The target was a DUF469 family protein from Pseudomonadota.

Target sequence: MSALDAVSRRRISKLNPRQRKKLHVAEYQELGFDIHVTFKAPLDDAAMTAFINDTLDYADQRGWMLGGLGGHLPLTETSAFVCKAARGSLGEEDRDAFVAWFKARADVATATADALVDVWHGWLE

Starting minibinder sequence: MKEEMKEALKELKKKVKNPEAIEKAQRFLSQIEAKEITFDFNGKPVLYFKDEDGNIISFLYVPR

Predicted structure:
Amino acid sequence: MSALDAVSRRRISKLNPRQRKKLHVAEYQELGFDIHVTFKAPLDDAAMTAFINDTLDYADQRGWMLGGLGGHLPLTETSAFVCKAARGSLGEEDRDAFVAWFKARADVATATADALVDVWHGWLE
Amino acid sequence: MKEEMKEALKELKKKVKNPEAIEKAQRFLSQIEAKEITFDFNGKPVLYFKDEDGNIISFLYVPR
Repeated sequence: MSALDAVSRRRISKLNPRQRKKLHVAEYQELGFDIHVTFKAPLDDAAMTAFINDTLDYADQRGWMLGGLGGHLPLTETSAFVCKAARGSLGEEDRDAFVAWFKARADVATATADALVDVWHGWLE
Repeated sequence: MKEEMKEALKELKKKVKNPEAIEKAQRFLSQIEAKEITFDFNGKPVLYFKDEDGNIISFLYVPR
């Protein structure tokens, strides 16, 4: 346990529920994940657009935010960060289902996701 | 580029009412280095970000 982790836990234990909610800690922690995708063949502009639109539809149907999916054309790989738009966490089931959805696409060669990370505090590394 | 970030956030607030989502979007925007920020990608209400060479380096989608 690092000194920062120990200090953070002590400070969180002294917060009331409203403070914990405002700071997105303890029971109000929100988790998301990164997705990494490679394509069977480099995507041109039209293929990239189709891939992006389909991925945005998937996220929209579930109330998820997406950040990423960019890259240089012709696109050989891409990545994105995924989290809920509303309060709350994505789970391992959400992550695994999204990976499976990517793998089912005709244009995708590989898809993987990273471990769940804190939406609010995990980006400051 | 701060001017473009302010405009992007203004456009996002027109379409997204959830303050939690706006706060998350502001967080994402503070982490990205972009030369250009545009709202609307092929008819979808999404922000996308370009680098100095015109490459789209990222999108930000926030559901309504």

All structures and binding effects described here were predicted by computation, and none was measured in an experiment.

The first mutant, E20Y in the binder's second helix, had a neutral predicted effect. The glutamate had formed a salt bridge with target R87 while sitting close to the like charge of target E30. Tyrosine replaced both interactions with hydrogen bonds to target H24, E30 and R87, but the backbone hydrogen bond between binder A21 and target A85 disappeared. Gains and losses may have cancelled, and the starting design remained the parent sequence, the best so far and the basis for the next comparison.

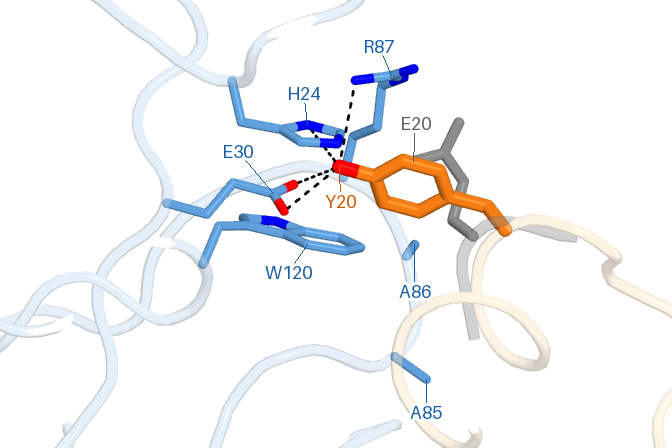
E20Y is shown with the old side chain in gray, the new one in orange, and target residues including H24, E30 and R87 in blue. These views use one predicted model apiece and draw its polar contacts as dashes; the text follows the consensus of the predictions, so the two can differ.

Pairing the loop swap D51L with S58N in the third strand had a negative predicted effect. Binder S58 had hydrogen-bonded to the backbone of target G68, which asparagine only grazed, and leucine lost the faint contact of D51 with target H72. A small hydroxyl may suit this glycine-rich stretch of the target, although either swap could have been responsible.

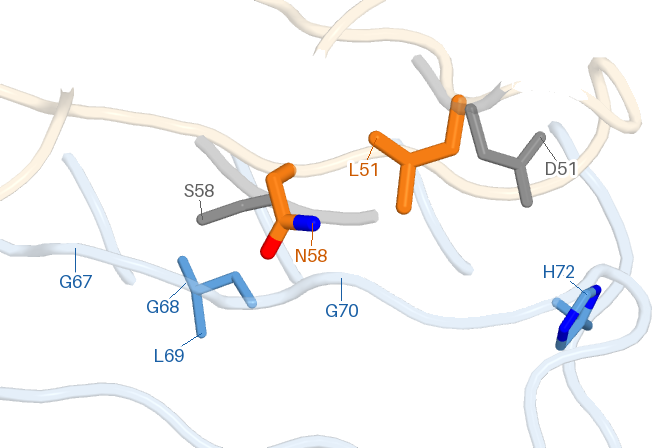
S58N and D51L are shown beside target G67 to G70 and H72.

The predicted effect was also negative when D51L came with E23F in the second helix. Phenylalanine lay against target W120, as glutamate had, and L51 again found no steady partner. Nearby, binder N55 lost its hydrogen bond to target H72, and binder I56 its backbone bond to target G71. Both D51L mutants thus loosened the contact between N55 and H72, which cast suspicion on that swap, but it was never tried alone.

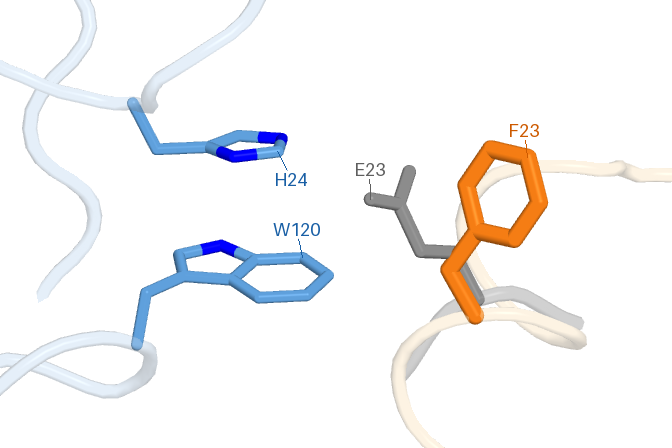
E23F is shown with target H24 and W120.

F59E and Y61W, both in the third strand, together gave a negative predicted effect. Their backbone hydrogen bonds to target G68 and L66 survived. However, glutamate lost the phenylalanine's contact with target L69 and put a charge beside the nonpolar target I52, while tryptophan traded the tyrosine's hydrogen bond to target D60 for one to the backbone of target W64. Backbone pairing alone apparently did not account for this strand's value.

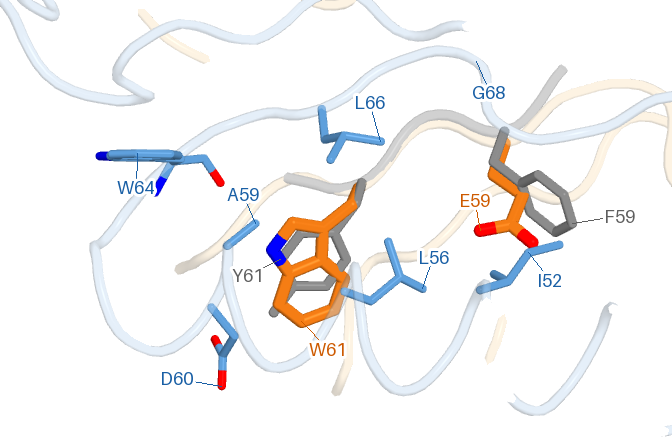
Y61W and F59E are shown among target residues including I52, L56, D60 and W64.

For Q31K, at the end of the second helix, the predicted effect was positive. Glutamine had rested against target W123, whereas lysine lay along target L124, and binder E20 picked up contact with target W120. Lysine's long hydrocarbon stem can cover a leucine, and its charge plausibly suited the acidic end of the target chain at E125. This mutant became the parent sequence.

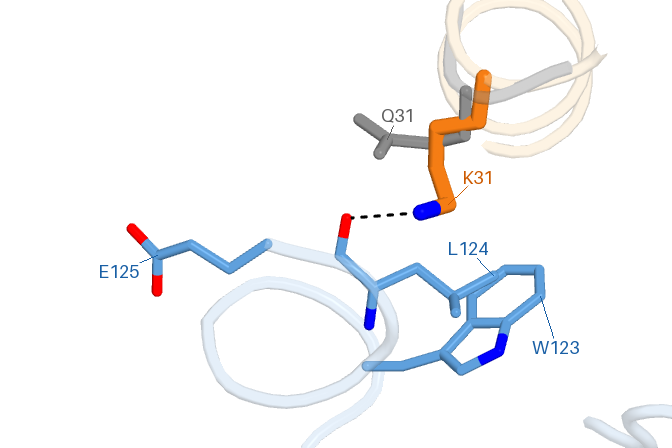
Q31K is shown next to target W123, L124 and E125.

V62M, in the loop after the third strand, had a negative predicted effect. Both side chains touched target M65. In the mutant, binder F28 and L60 also reached that methionine, while binder P63 lost it. The longer, more flexible side chain may have disturbed the proline's seating, though the contacts gave no firm explanation.

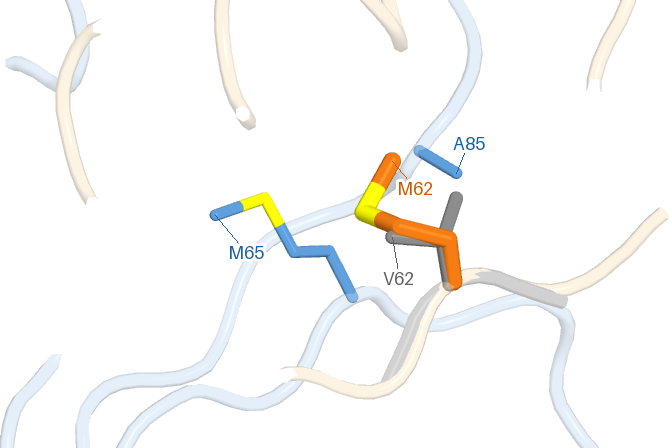
V62M is shown with target M65 and A85.

Replacing the new helix lysine with isoleucine, K31I, produced a negative predicted effect. The side chain left target L124 for W123, the partner that glutamine had used. Of the residues tried here, only lysine reached L124 or carried a charge, suggesting that reach, charge or both mattered more than hydrophobicity. The parent sequence kept K31.

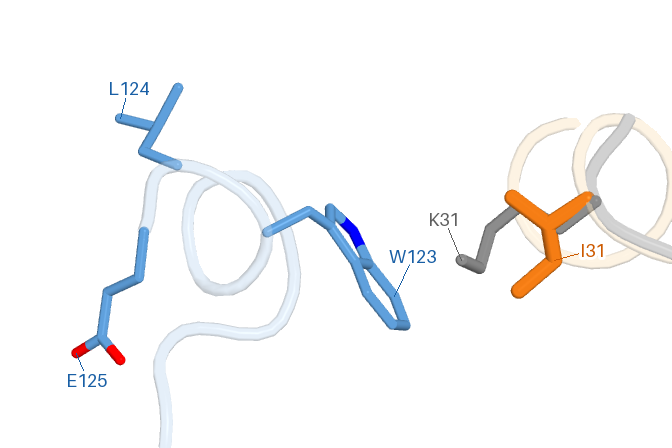
K31I is shown beside target W123, L124 and E125.

The mutant combining E23K in the second helix with the loop swap K44R was neutral in its predicted effect. Binder position 23 stayed against target W120 despite the charge reversal. Arginine kept the lysine's salt bridge to target D57 and contact with target L56, and added a hydrogen bond to target N53. Elsewhere, binder E20 exchanged contacts with target A86 and W120 for a hydrogen bond to target H24. The parent sequence was unchanged.

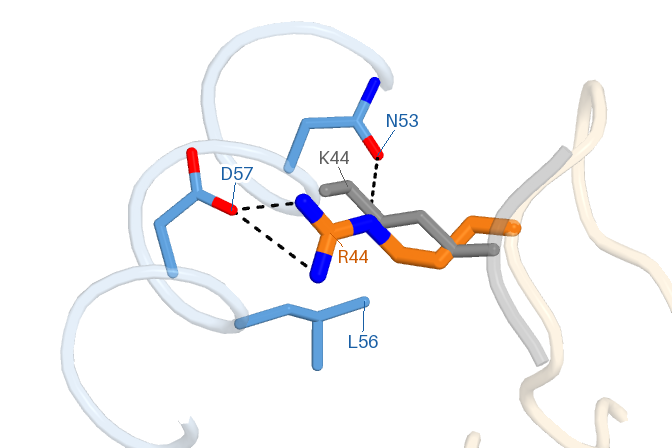
K44R is shown with target N53, L56 and D57.

I57L and L60I, both in the third strand, had a strongly negative predicted effect. Before and after, these positions only skimmed the target, near G70 and L66 respectively, so the contacts did not explain the size of the drop. Leucine and isoleucine differ in where they branch, and moving the branches may have upset the binder's own packing.

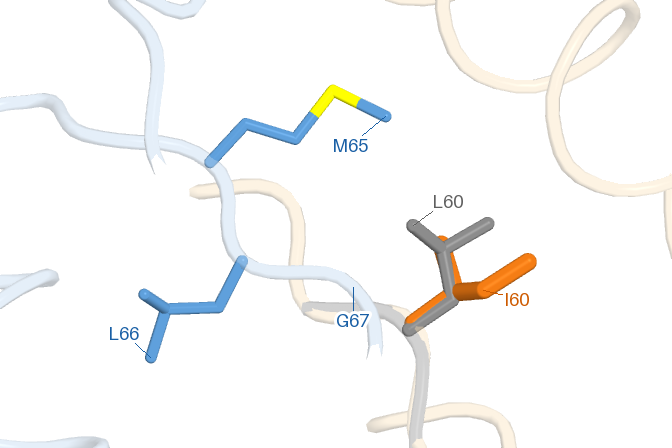
L60I is shown alongside target M65, L66 and G67.

A negative predicted effect followed from E20K in the second helix. Lysine removed the like-charge pairing with target E30 and touched target H24 and W120, but it gave up the salt bridge to target R87. The backbone bond from binder A21 to target A85 went too. Tyrosine had lost that same bond at no net cost while still engaging R87, so a partner for this arginine seemed worth keeping.

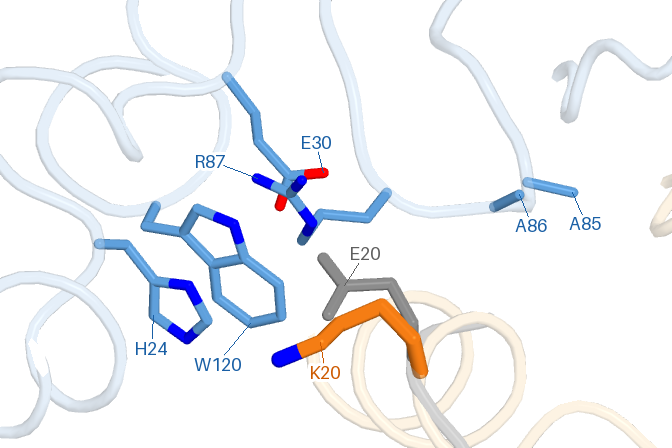
E20K is shown among target residues including H24, E30, R87 and W120.

With A25I in the second helix and I57Y in the third strand, the predicted effect was strongly negative. Binder position 25 still only brushed target M65, tyrosine settled against target G68, and binder E20 drew away from target A86 and W120. Both swaps added bulk where there had been little target contact, so crowding within the binder was a possible cause.

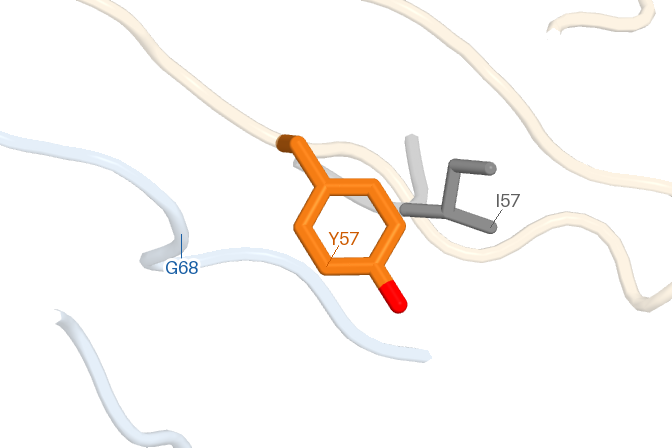
I57Y is shown near target G68, with the old binder laid onto the new pose.

The loop swaps N42D and K44R together had a positive predicted effect. Binder N42 had hardly reached target T49, whereas aspartate sat against it and hydrogen-bonded to target N53. Arginine bonded to both the side chain and backbone of N53 while keeping the contact with target L56 and the salt bridge to target D57. The loop thus appeared to grip the target helix more fully. K44R had been neutral alongside E23K, but neither loop swap was tried alone, so the credit stayed with the pair. Both entered the parent sequence.

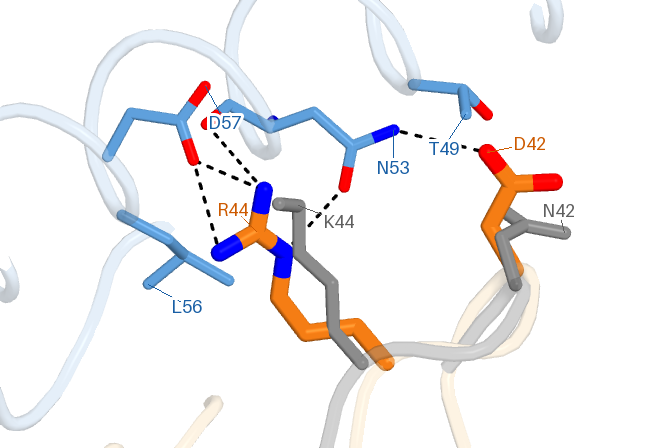
K44R and N42D are shown with target T49, N53, L56 and D57.

F59W in the third strand, combined with P63W in the following loop, gave a large negative predicted effect. W59 kept the contacts with target I52 and L69 and added a hydrogen bond to the latter's backbone. W63, however, abandoned the proline's seat on target G63, W64, M65 and A85, and merely grazed target D60. That loss looked the likelier cause, as if the site needed a compact residue, but the swaps were not separated.

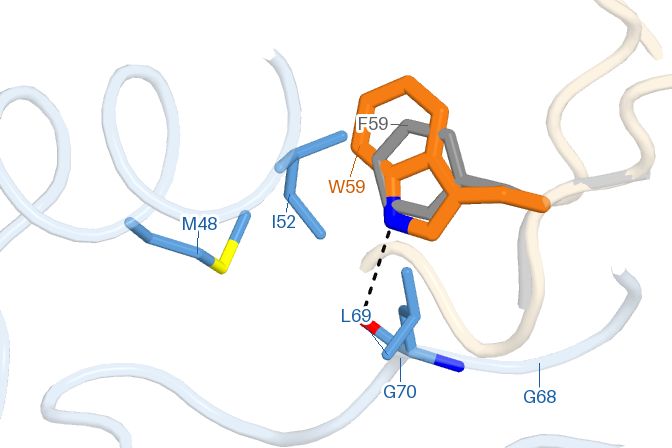
F59W is shown with target M48, I52 and G68 to G70.

The predicted effect of I32T, in the loop just past the second helix, was negative. Neither residue made steady contact with the target, and the interface offered no explanation. The smaller, more polar threonine may have supported the binder's fold less well.

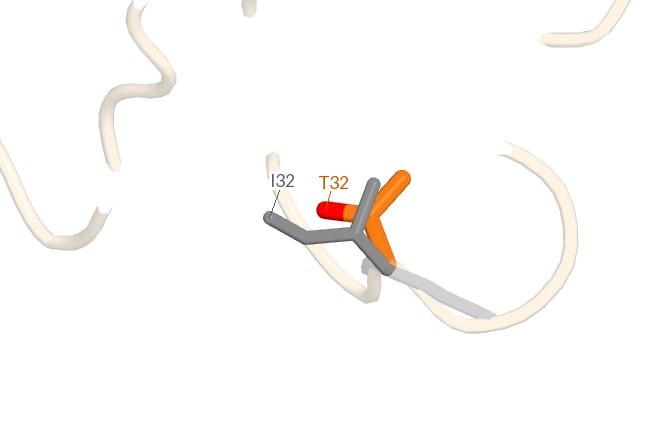
I32T is shown with no target residue close enough to be drawn.

Swapping adjacent third-strand residues, S58A and F59Y, had a strongly negative predicted effect. Alanine could not make the serine's hydrogen bond to the backbone of target G68. Tyrosine kept the phenylalanine's contacts and extended to target M48 and G70, but brought a hydroxyl into largely nonpolar surroundings. Either could have been costly, though the result echoed the S58N mutant, which had lost the same bond.

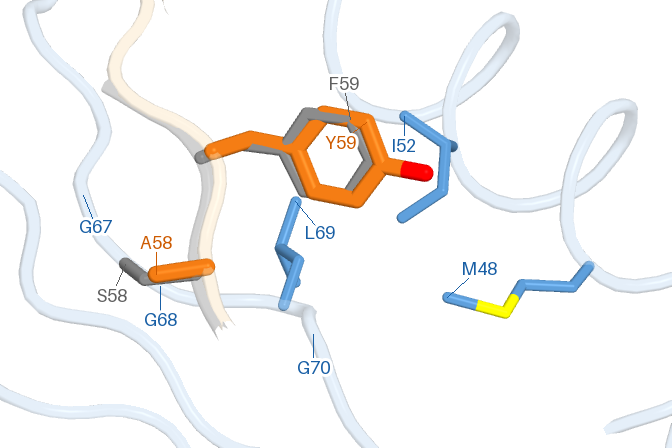
F59Y and S58A are shown with target M48, I52 and G67 to G70.

For R27K in the second helix with Y48T in the second strand, the predicted effect came out positive. Arginine had touched target W120 and L124, and lysine kept only L124. Around it, binder E23 gained a hydrogen bond to target H24, while binder K24 gained one to the backbone of target A85 and a contact with target V119. Binder E20 lost its hydrogen bond to W120. The slimmer lysine may have let the helix settle, but Y48T, with no steady target contact before or after, could have acted through the fold. Both swaps joined the parent sequence.

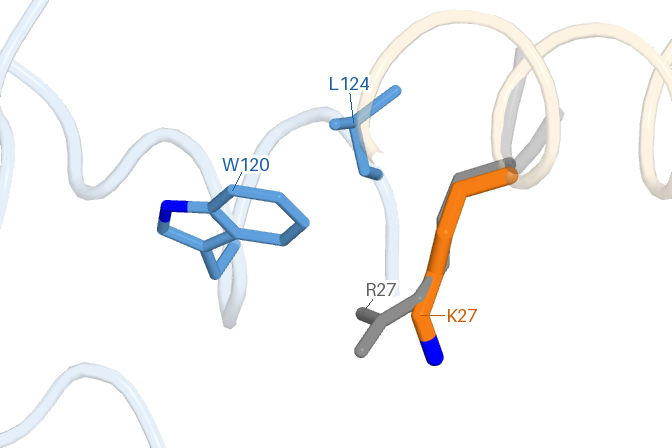
R27K is shown beside target W120 and L124.

A strongly negative predicted effect came from I57E in the third strand with the loop swap P63I. Glutamate, like isoleucine before it, scarcely met the target near G70. I63 retained target G63 but lost W64, M65 and A85, and farther off, binder K31 lost a hydrogen bond to the backbone of target E125. The proline's fit again seemed important, although a charge at position 57 might also have unsettled the binder.

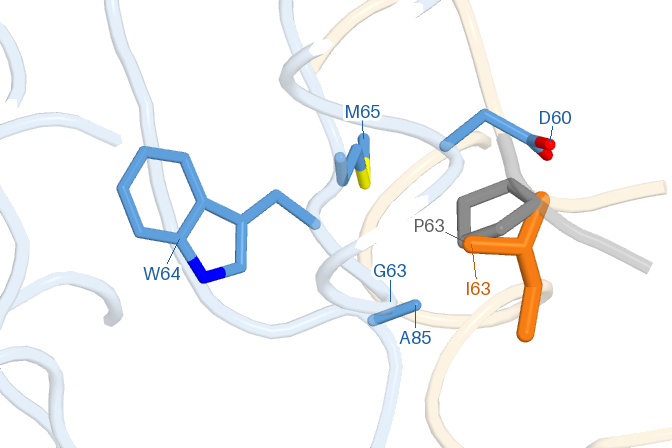
P63I is shown among target D60, G63, W64, M65 and A85.

The loop swap D42H had an essentially neutral predicted effect. Histidine stayed against target T49 and hydrogen-bonded to it in place of target N53, while binder F41 lost contact with target M48. One polar contact apparently substituted for another, and the parent sequence kept D42.

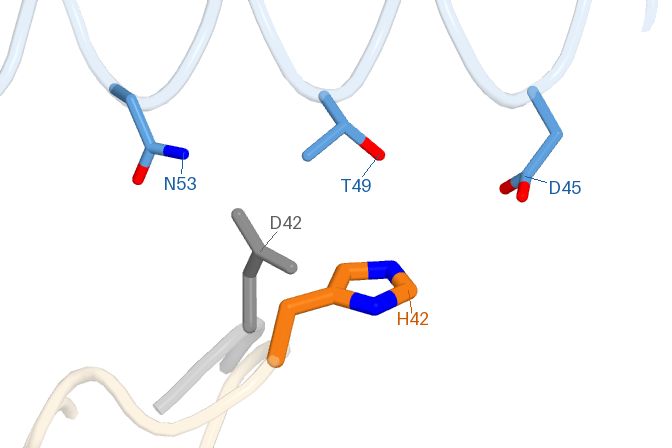
D42H is shown with target D45, T49 and N53.

The best design overall carried R27K, Q31K, N42D, K44R and Y48T. Relative to the start, their combined predicted effect was strongly positive, and the interface was modelled with confidence.

Final minibinder sequence: MKEEMKEALKELKKKVKNPEAIEKAQKFLSKIEAKEITFDFDGRPVLTFKDEDGNIISFLYVPR

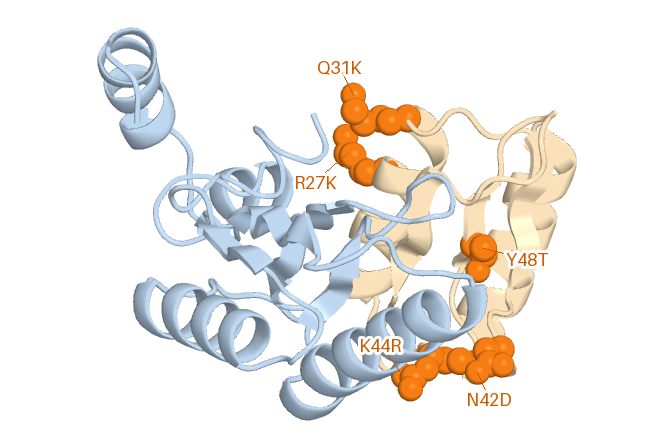
The whole final complex is shown with the target in pale blue, the binder in pale orange, and side chains that differ from the start as orange spheres.

Taken together, the predictions favored a binder strand whose backbone paired with target L66 and G68. Along it, they favored a small hydrogen-bonding serine at 58, a nonpolar phenylalanine at 59 against target I52 and L69, and a tyrosine at 61 reaching target L56 and D60. Compact V62 and P63 then covered target M65. Apart from V62, these preferences rested on paired swaps.

On the binder's second helix, the predictions favored glutamate or tyrosine at 20 to engage target R87, lysine at 31 beside target L124 and E125, and lysine at 27 in company with T48. Binder K24, salt-bridged to target E30, and F28, against target W123 and L124, helped carry the modelled interface but were never varied. Neither was binder F41, which lay on the target helix at M48, T49 and I52. Beside it, the favored loop offered aspartate or histidine at 42 for target T49 or N53, together with arginine at 44 for target N53 and D57.

The predictions argued against lysine at binder position 20, isoleucine at 31 and methionine at 62, and less directly against leucine at 51 or replacing S58, F59 or P63. They also favored leaving binder I32 and I57 alone: despite little or no target contact there, every mutant that changed either had a negative predicted effect, and a large one whenever I57 was involved.